Single-residue variants of a minibinder against 5-formyltetrahydrofolate cyclo-ligase

The target was 5-formyltetrahydrofolate cyclo-ligase from Oxalobacteraceae.

Target sequence: MPESSSVKTALRRQLLANRQGIAAEVRRHSDRLIGERLLAWLEWHPVDVLGVYWPIRSEPDLSEAYEVLAARGVKLALPVVVENNASLRYNAWTPGEPMQKDAFGVAIPVSSTAVAPQAILVPCVGFNRQGFRLGYGGGFYDRTLAAEARPLAIGIAYTMAMVSFAPDIHDIALDVVMTESLQLEAGD

Starting binder sequence: MELMKMTIDPASPGMREFIKAMRQYYEFAKEYGGDADATLRFFLELYADVPEEKKELFERLVNE

This is the structural model for those sequences.
């Protein structure tokens, strides 16, 4: 039996409140540690194009790691919502370039060059020990990961977001999850 | 459903906040009909994955 939608809604609310309450000093240190973990992992799993995210609602801020990756020649891209109920589209992005806001107030690059990331960073409101993500509820990442030629999915969260919950039947597990204090890796 | 392989560092600056959040989620599970036993098993699995030389530190953090 899938878990109740109202239970997950209440869980998301609690997780978001806890994330917002992280003290600034702890948050800055945690963001640095997550970024270092990402950089180290990508040295062993290099990609030409990495889909990243613009942090909202107290998500981990990995901007220092983004600058390092860009300086190393990794092409970055940000997700753009094309239409409701569709996969995310990724547009090329260089740190520091002009930004605009979409209809939902989310920052996206002014440039509209579509690219296909080999790996994407997936911010998680929550995640579980089986590698499933609890997101904001729109399903955009799940639809993106259901594609036949899907990118490798790197979940990004603070450690406090690790919780127990049953995934929905169509949810797609992440390939790796990184926090400031732990890493989950799928087998093989 | 298979568990992912985990590595964890209990000396991390965020560990106290994590343990506090886990306690809140245990109480949440009891209140909203979640699986409190699964939350307890999660705690025990975390403890098992803590390196032996750091188990005392983890226990102190849990008991704060």
């Amino acid at each position: 039996m899938p878990e109740s939608s109202s239970v997950k809604t209440a869980l998301r609310r609690q997780l978001l409140a806890n994330r917002q309450g992280i003290a600034a000093e702890v948050r800055r240190h945690s963001d640095r540690l997550i970024g270092e973990r990402l950089l180290a992992w990508l040295e062993w799993h290099p990609v030409d194009v990495l889909g990243v995210y613009w942090p909202i609602r107290s998500e981990p801020d990995l901007s220092e790691a983004y600058e390092v990756l860009a300086a190393r020649g990794v092409k970055l891209a940000l997700p753009v919502v094309v239409e409701n109920n569709a996969s995310l589209r990724y547009n090329a992005w260089t740190p520091g370039e002009p930004m605009q806001k979409d209809a939902f107030g989310v920052a996206i690059p002014v440039s509209s060059t579509a690219v296909a990331p080999q790996a994407i960073l997936v911010p998680c409101v929550g995640f579980n020990r089986q590698g499933f993500r609890l997101g904001y509820g729109g399903g955009f990442y799940d639809r993106t990961l259901a594609a036949e030629a899907r990118p490798l999915a790197i979940g990004i969260a603070y450690t406090m977001a690790m919780v127990s919950f049953a995934p929905d039947i169509h949810d797609i597990a992440l390939d790796v999850v990184m926090t400031e204090s732990l890493q989950l890796e799928a087998g093989d | 459903m298979e568990l992912m392989k985990m590595t964890i560092d209990p000396a991390s600056p965020g560990m106290r906040e994590f343990i506090k959040a886990m306690r809140q989620y245990y109480e949440f599970a009891k209140e909203y009909g979640g699986d409190a036993d699964a939350t307890l098993r999660f705690f025990l699995e975390l403890y098992a994955d803590v390196p032996e030389e750091k188990k005392e530190l983890f226990e102190r953090l849990v008991n704060e």

All structures and binding outcomes described here were predicted by computation, and none was measured.

The first mutant replaced E with I at binder position 2, and predicted affinity was neither gained nor lost. Both side chains only grazed target Q130 from this loop position, suggesting that the charge mattered little. Binder F42 acquired a contact with target R129 without evident benefit, and the starting design remained the parent sequence.

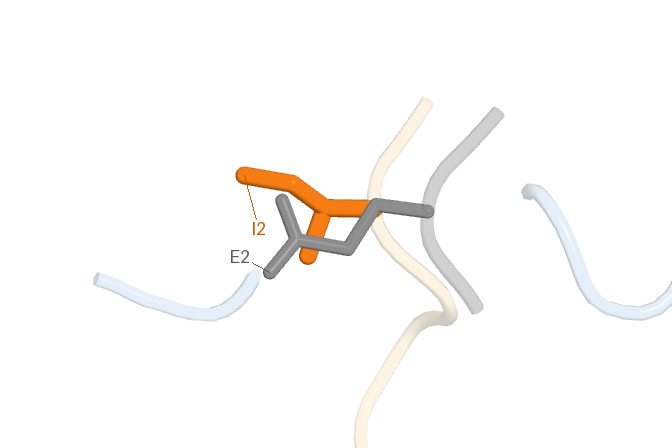
E to I at position 2, with the old side chain in gray and the new one in orange; target residues, blue in the close-ups, were too distant to be drawn here. Dashes in these pictures mark polar contacts in a single prediction; the text goes by what most predictions agree on, which may be fewer bonds.

The mutant with V to L at position 62 was set against the parent sequence, and its modelled binding was indistinguishable. Neither residue, in the third helix, made a persistent contact with the target, so the larger side chain apparently had nothing to engage. V62 was retained.

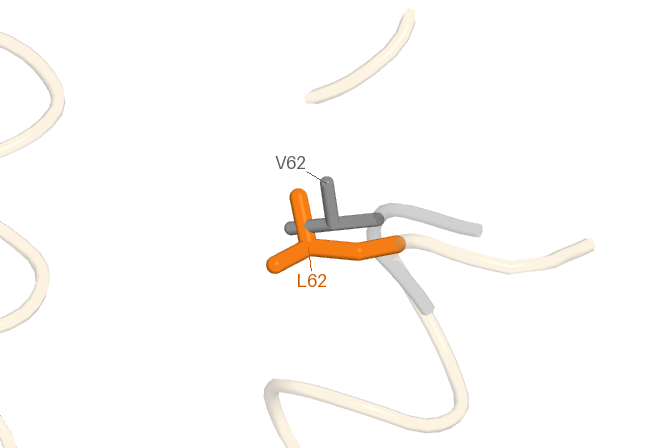
V to L at position 62, with no target residue near enough to be drawn.

Computationally, the binder carrying S to T at position 12 bound far more favorably than the parent sequence. In the loop after the binder's strand, serine had rested against target S181. Threonine kept that contact, added a hydrogen bond to S181 and reached target E180. Its branched side chain may have held the hydroxyl in a better orientation while supplying a methyl group for packing. Elsewhere, binder F42 met target R129, and binder Y25 lost contact with target Q14 and L15. This mutant became the parent sequence.

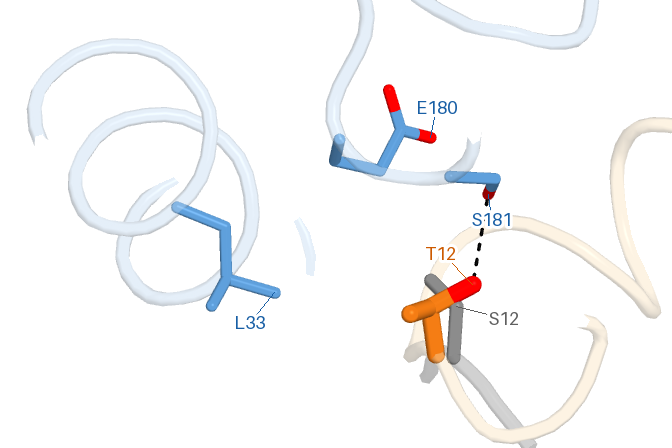
S to T at position 12, with target L33, E180 and S181.

As a result of replacing Q with Y at position 24, predicted affinity was reduced. The glutamine, in the first helix, had formed a hydrogen bond with target N18, whereas tyrosine found no stable partner. Binder Y25 regained its contact with target Q14, but this apparently did not make up for the lost pairing of amides. Q24 was kept.

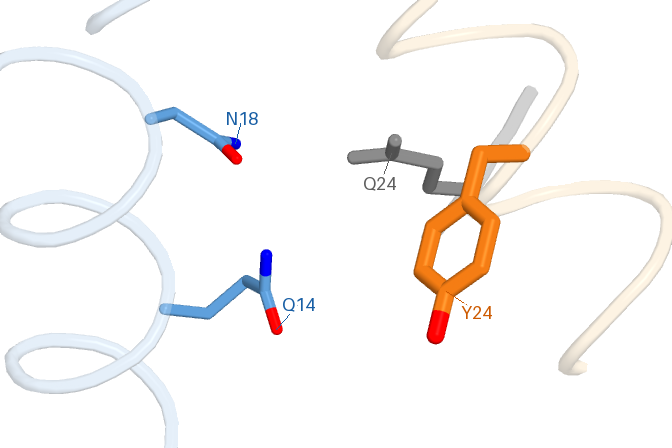
Q to Y at position 24, with target Q14 and N18.

When the mutant with F to M at position 42 was compared with the parent sequence, its computed binding was superior. From the second helix, phenylalanine had contacted target R129 and M162; methionine instead lay along target M162, V163 and S164. The flexible chain probably followed this stretch more closely than a rigid ring could. Target M162 also gained a contact with binder L46 and lost one with binder M6. The replacement was carried forward.

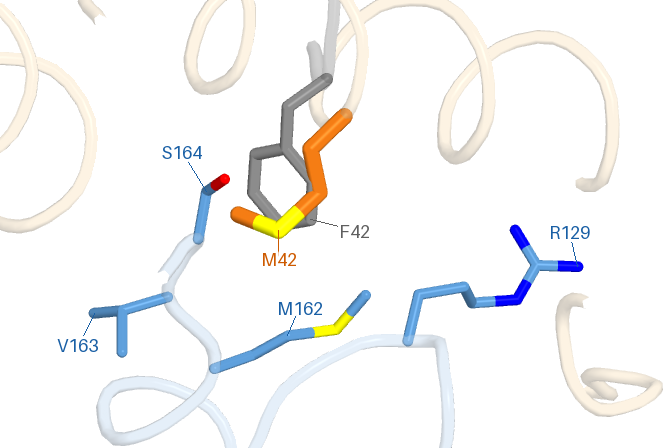
F to M at position 42, with target R129, M162, V163 and S164.

The binder carrying K to R at position 5 was predicted to bind comparably to the parent sequence. Both residues joined the binder's strand to target E185 through a hydrogen bond between backbones, an interaction that an exchange of basic side chains would be expected to preserve. K5 stayed.

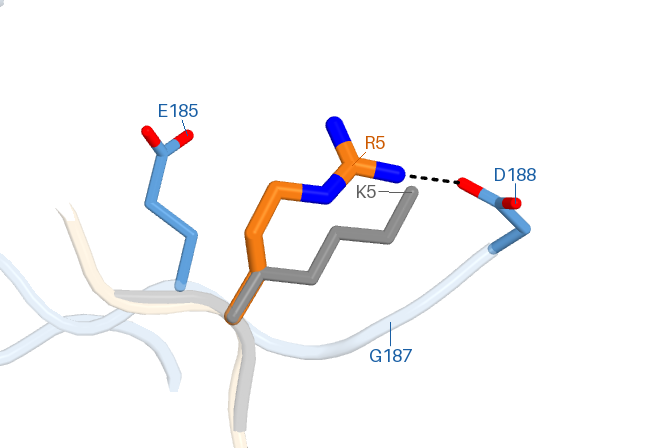
K to R at position 5, with target E185, G187 and D188.

Replacement of F with I at position 18 caused a large loss of predicted affinity. The phenylalanine, in the first helix, had been seated against target T159 and M160. The mutant could not be placed reliably on the target, so its contacts were unknown, but the smaller, branched side chain may have failed to fill the space occupied by the ring. F18 was retained.

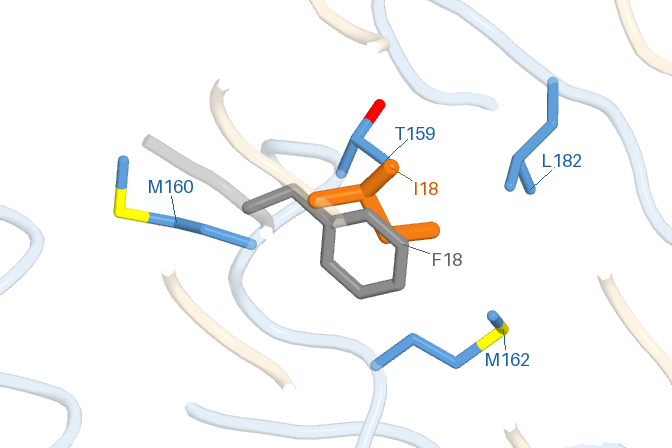
F to I at position 18, with target T159, M160, M162 and L182.

Set against the parent sequence, the mutant with E to A at position 45 was far inferior in modelled binding. The glutamate, in the second helix, had made only a marginal contact with target R129, and the alanine mutant yielded no dependable bound arrangement. Loss of charge attraction to the arginine may have contributed, but the contacts did not explain so large an effect. E45 was kept.

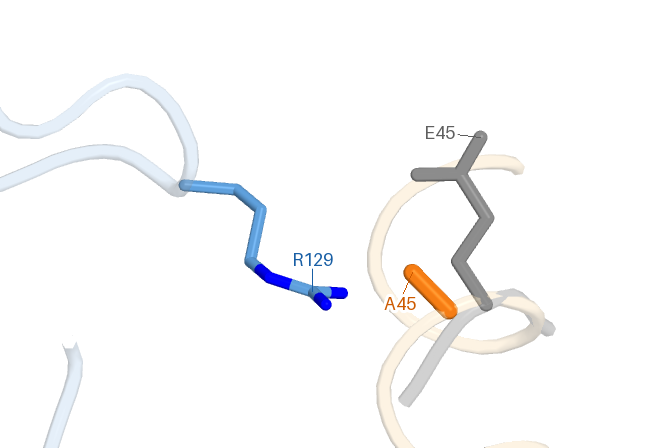
E to A at position 45, with the mutant laid onto the pose of the parent sequence and target R129 drawn.

Q to Y at position 24 was then tested in the background containing M42, where it bound unfavorably in the calculation compared with the parent sequence. Tyrosine this time leaned against target Q14, but the hydrogen bond to target N18 was again lost. The two results suggested that the polar interaction was worth more here than aromatic bulk. The replacement was discarded.

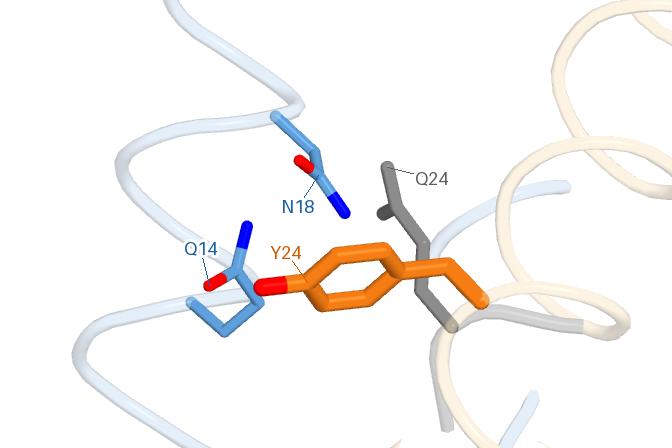
Q to Y at position 24 in the M42 background, with target Q14 and N18.

As a result of M to Q at position 22, predicted affinity was gained. Methionine, in the first helix, had only brushed target M162, whereas glutamine formed a hydrogen bond with that residue's backbone. An amide of similar length thus appeared to turn a loose approach into a specific interaction, illustrating that a hydrophobic target residue can offer a polar partner through its main chain. Q22 joined T12 and M42 in the parent sequence.

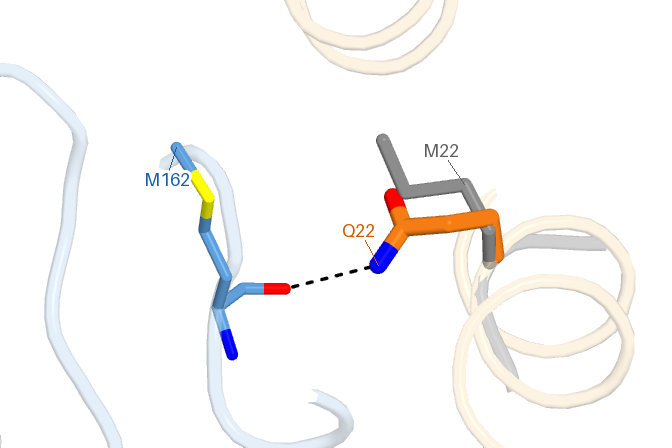
M to Q at position 22, with target M162.

The mutant with F to L at position 28 could not be distinguished from the parent sequence in computed binding. Phenylalanine, in the first helix, had covered V7, A10 and L11 on a target helix; leucine covered A10, L11 and Q14. Binder Y25 also reached target L11, and binder Y32 reached target S6 and V7, so neighbors may have compensated for the smaller side chain. F28 remained.

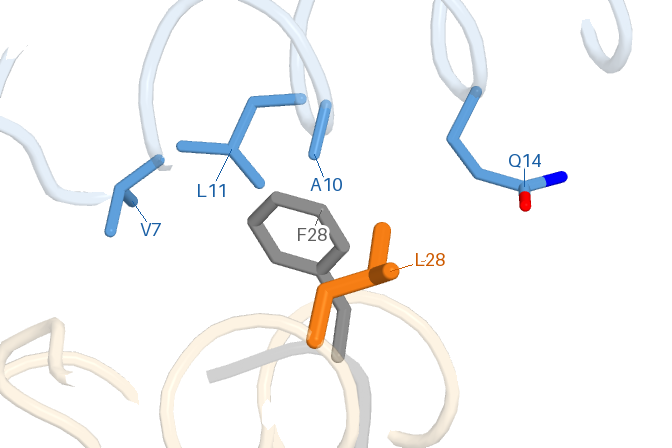
F to L at position 28, with target V7, A10, L11 and Q14.

Computationally, the binder carrying P to L at position 13 bound less favorably than the parent sequence. The loop proline had nestled against H29 and L33 on a target helix. Leucine kept H29 but exchanged L33 for V26, and binder L46 parted from target M162. Proline's compact ring and restricted backbone may have helped to seat the loop, and the replacement was not adopted.

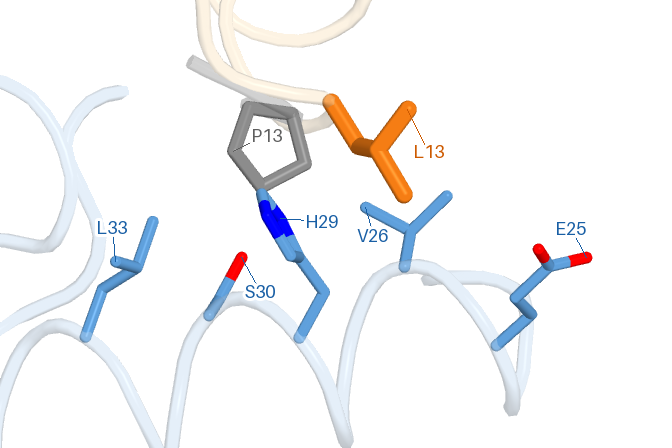
P to L at position 13, with target E25, V26, H29, S30 and L33.

With M to I at position 6, expected affinity neither rose nor fell. Either side chain extended from the binder's strand to target R129, L182 and L184, suggesting that both hydrophobic shapes served this patch adequately. The parent sequence was unchanged.

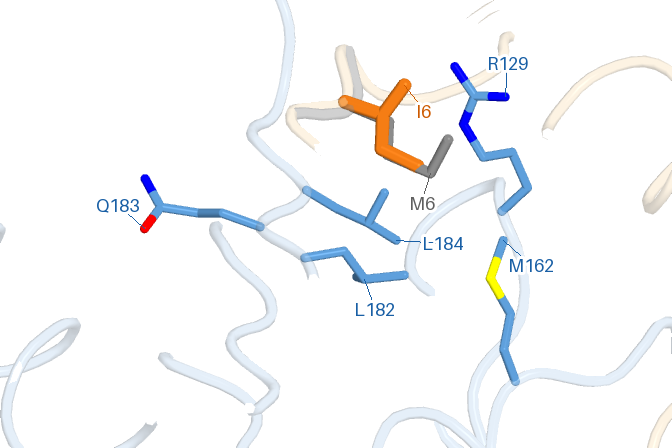
M to I at position 6, with target R129, M162, L182, Q183 and L184.

The mutant with D to E at position 49 was compared with the parent sequence, and its predicted binding was about equal. Both acidic residues formed a salt bridge from the second helix to target R129, whose flexible side chain presumably accommodated the difference in length. D49 was retained.

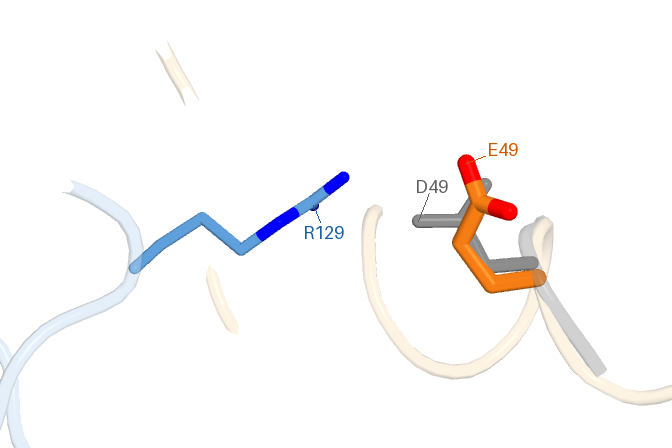
D to E at position 49, with target R129.

In the model, the binder carrying E to A at position 17 bound comparably to the parent sequence. Glutamate, in the first helix, had lain against target M160, which alanine scarcely reached. That contact therefore seemed to contribute little. The replacement was not carried forward.

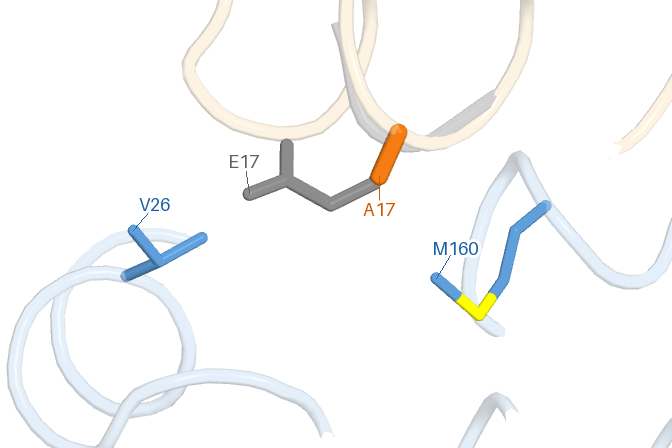
E to A at position 17, with target V26 and M160.

As a result of P to Y at position 13, predicted affinity fell sharply. Tyrosine gave up the proline's contacts with target H29 and L33 and touched V26 instead. Binder M6, T12 and F28 also lost contact with target L182, E180 and V7, respectively. The bulky ring appeared to disturb the interface more widely than leucine had, consistent with a site suited to a compact residue. P13 was kept.

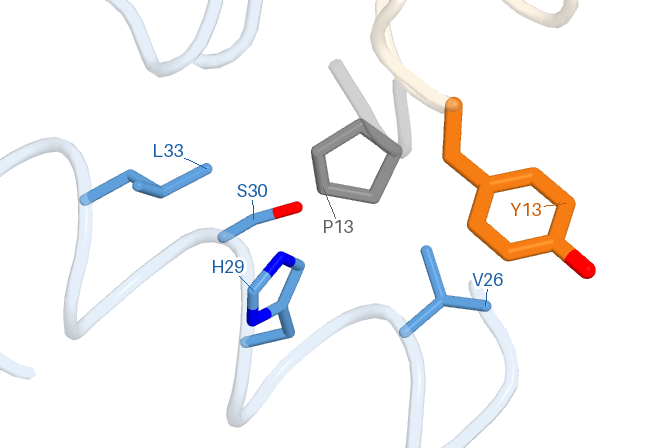
P to Y at position 13, with target V26, H29, S30 and L33.

The mutant with F to V at position 18 was set against the parent sequence, and its computed binding was far inferior. Valine still touched target T159 and M160, but binder T12 lost its hydrogen bond to target S181, and binder E17 separated from target M160. Target R129 gained a contact with binder M42 and a salt bridge with binder E45, which did not rescue the mutant. Together with the isoleucine result, this suggested a need for the ring's bulk, or a poor tolerance of beta-branched residues in this helix. F18 stayed.

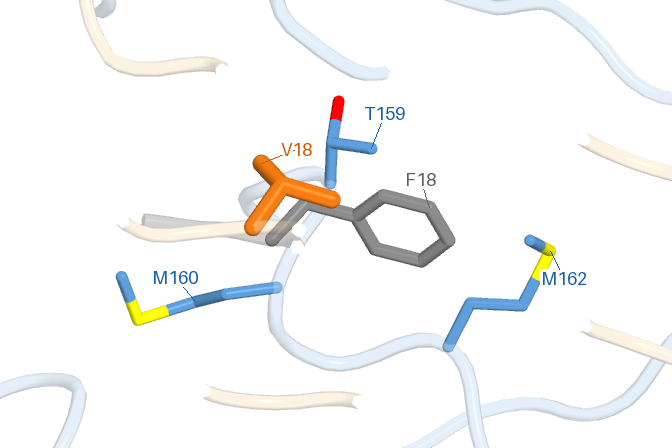
F to V at position 18, with target T159, M160 and M162.

The best design overall combined S to T at position 12, M to Q at position 22 and F to M at position 42. It was predicted to bind far better than the starting design, and its interface was modelled with confidence.

Final binder sequence: MELMKMTIDPATPGMREFIKAQRQYYEFAKEYGGDADATLRMFLELYADVPEEKKELFERLVNE

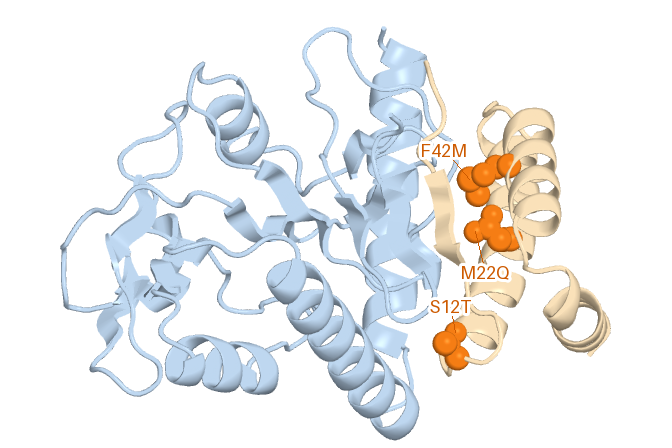
The whole final complex, with the target in pale blue, the binder in pale orange and the side chains that differ from the start as orange spheres.

Taken together, the predictions favored a binder that laid an extended segment along the target's C-terminal strand. Binder K5, T7 and D9 made backbone hydrogen bonds with target E185, Q183 and S181, binder M4 did so with target R129, and the hydrophobic side chains of binder M4, M6 and I8 covered the patch around target L182 and L184. In the adjoining binder loop, the preferred residues were threonine at position 12, hydrogen bonded to target S181, and proline at position 13, fitted against target H29 and L33.

Around target residues 159 to 164, the predictions favored an aromatic ring at binder position 18, an amide able to reach the target backbone at position 22, and a flexible hydrophobic chain at position 42. The target's N-terminal helix was met by binder Q24 and Y25, both hydrogen bonded to target N18, although Y25 was never varied, and by either phenylalanine or leucine at position 28. Near target R129, glutamate was preferred to alanine at binder position 45, and either acid served at position 49. The replacements tried at positions 2, 5, 6, 17 and 62 made little difference. Those to avoid, according to the predictions, were smaller branched residues at position 18, bulky substitutes for proline at position 13, tyrosine at position 24 and alanine at position 45.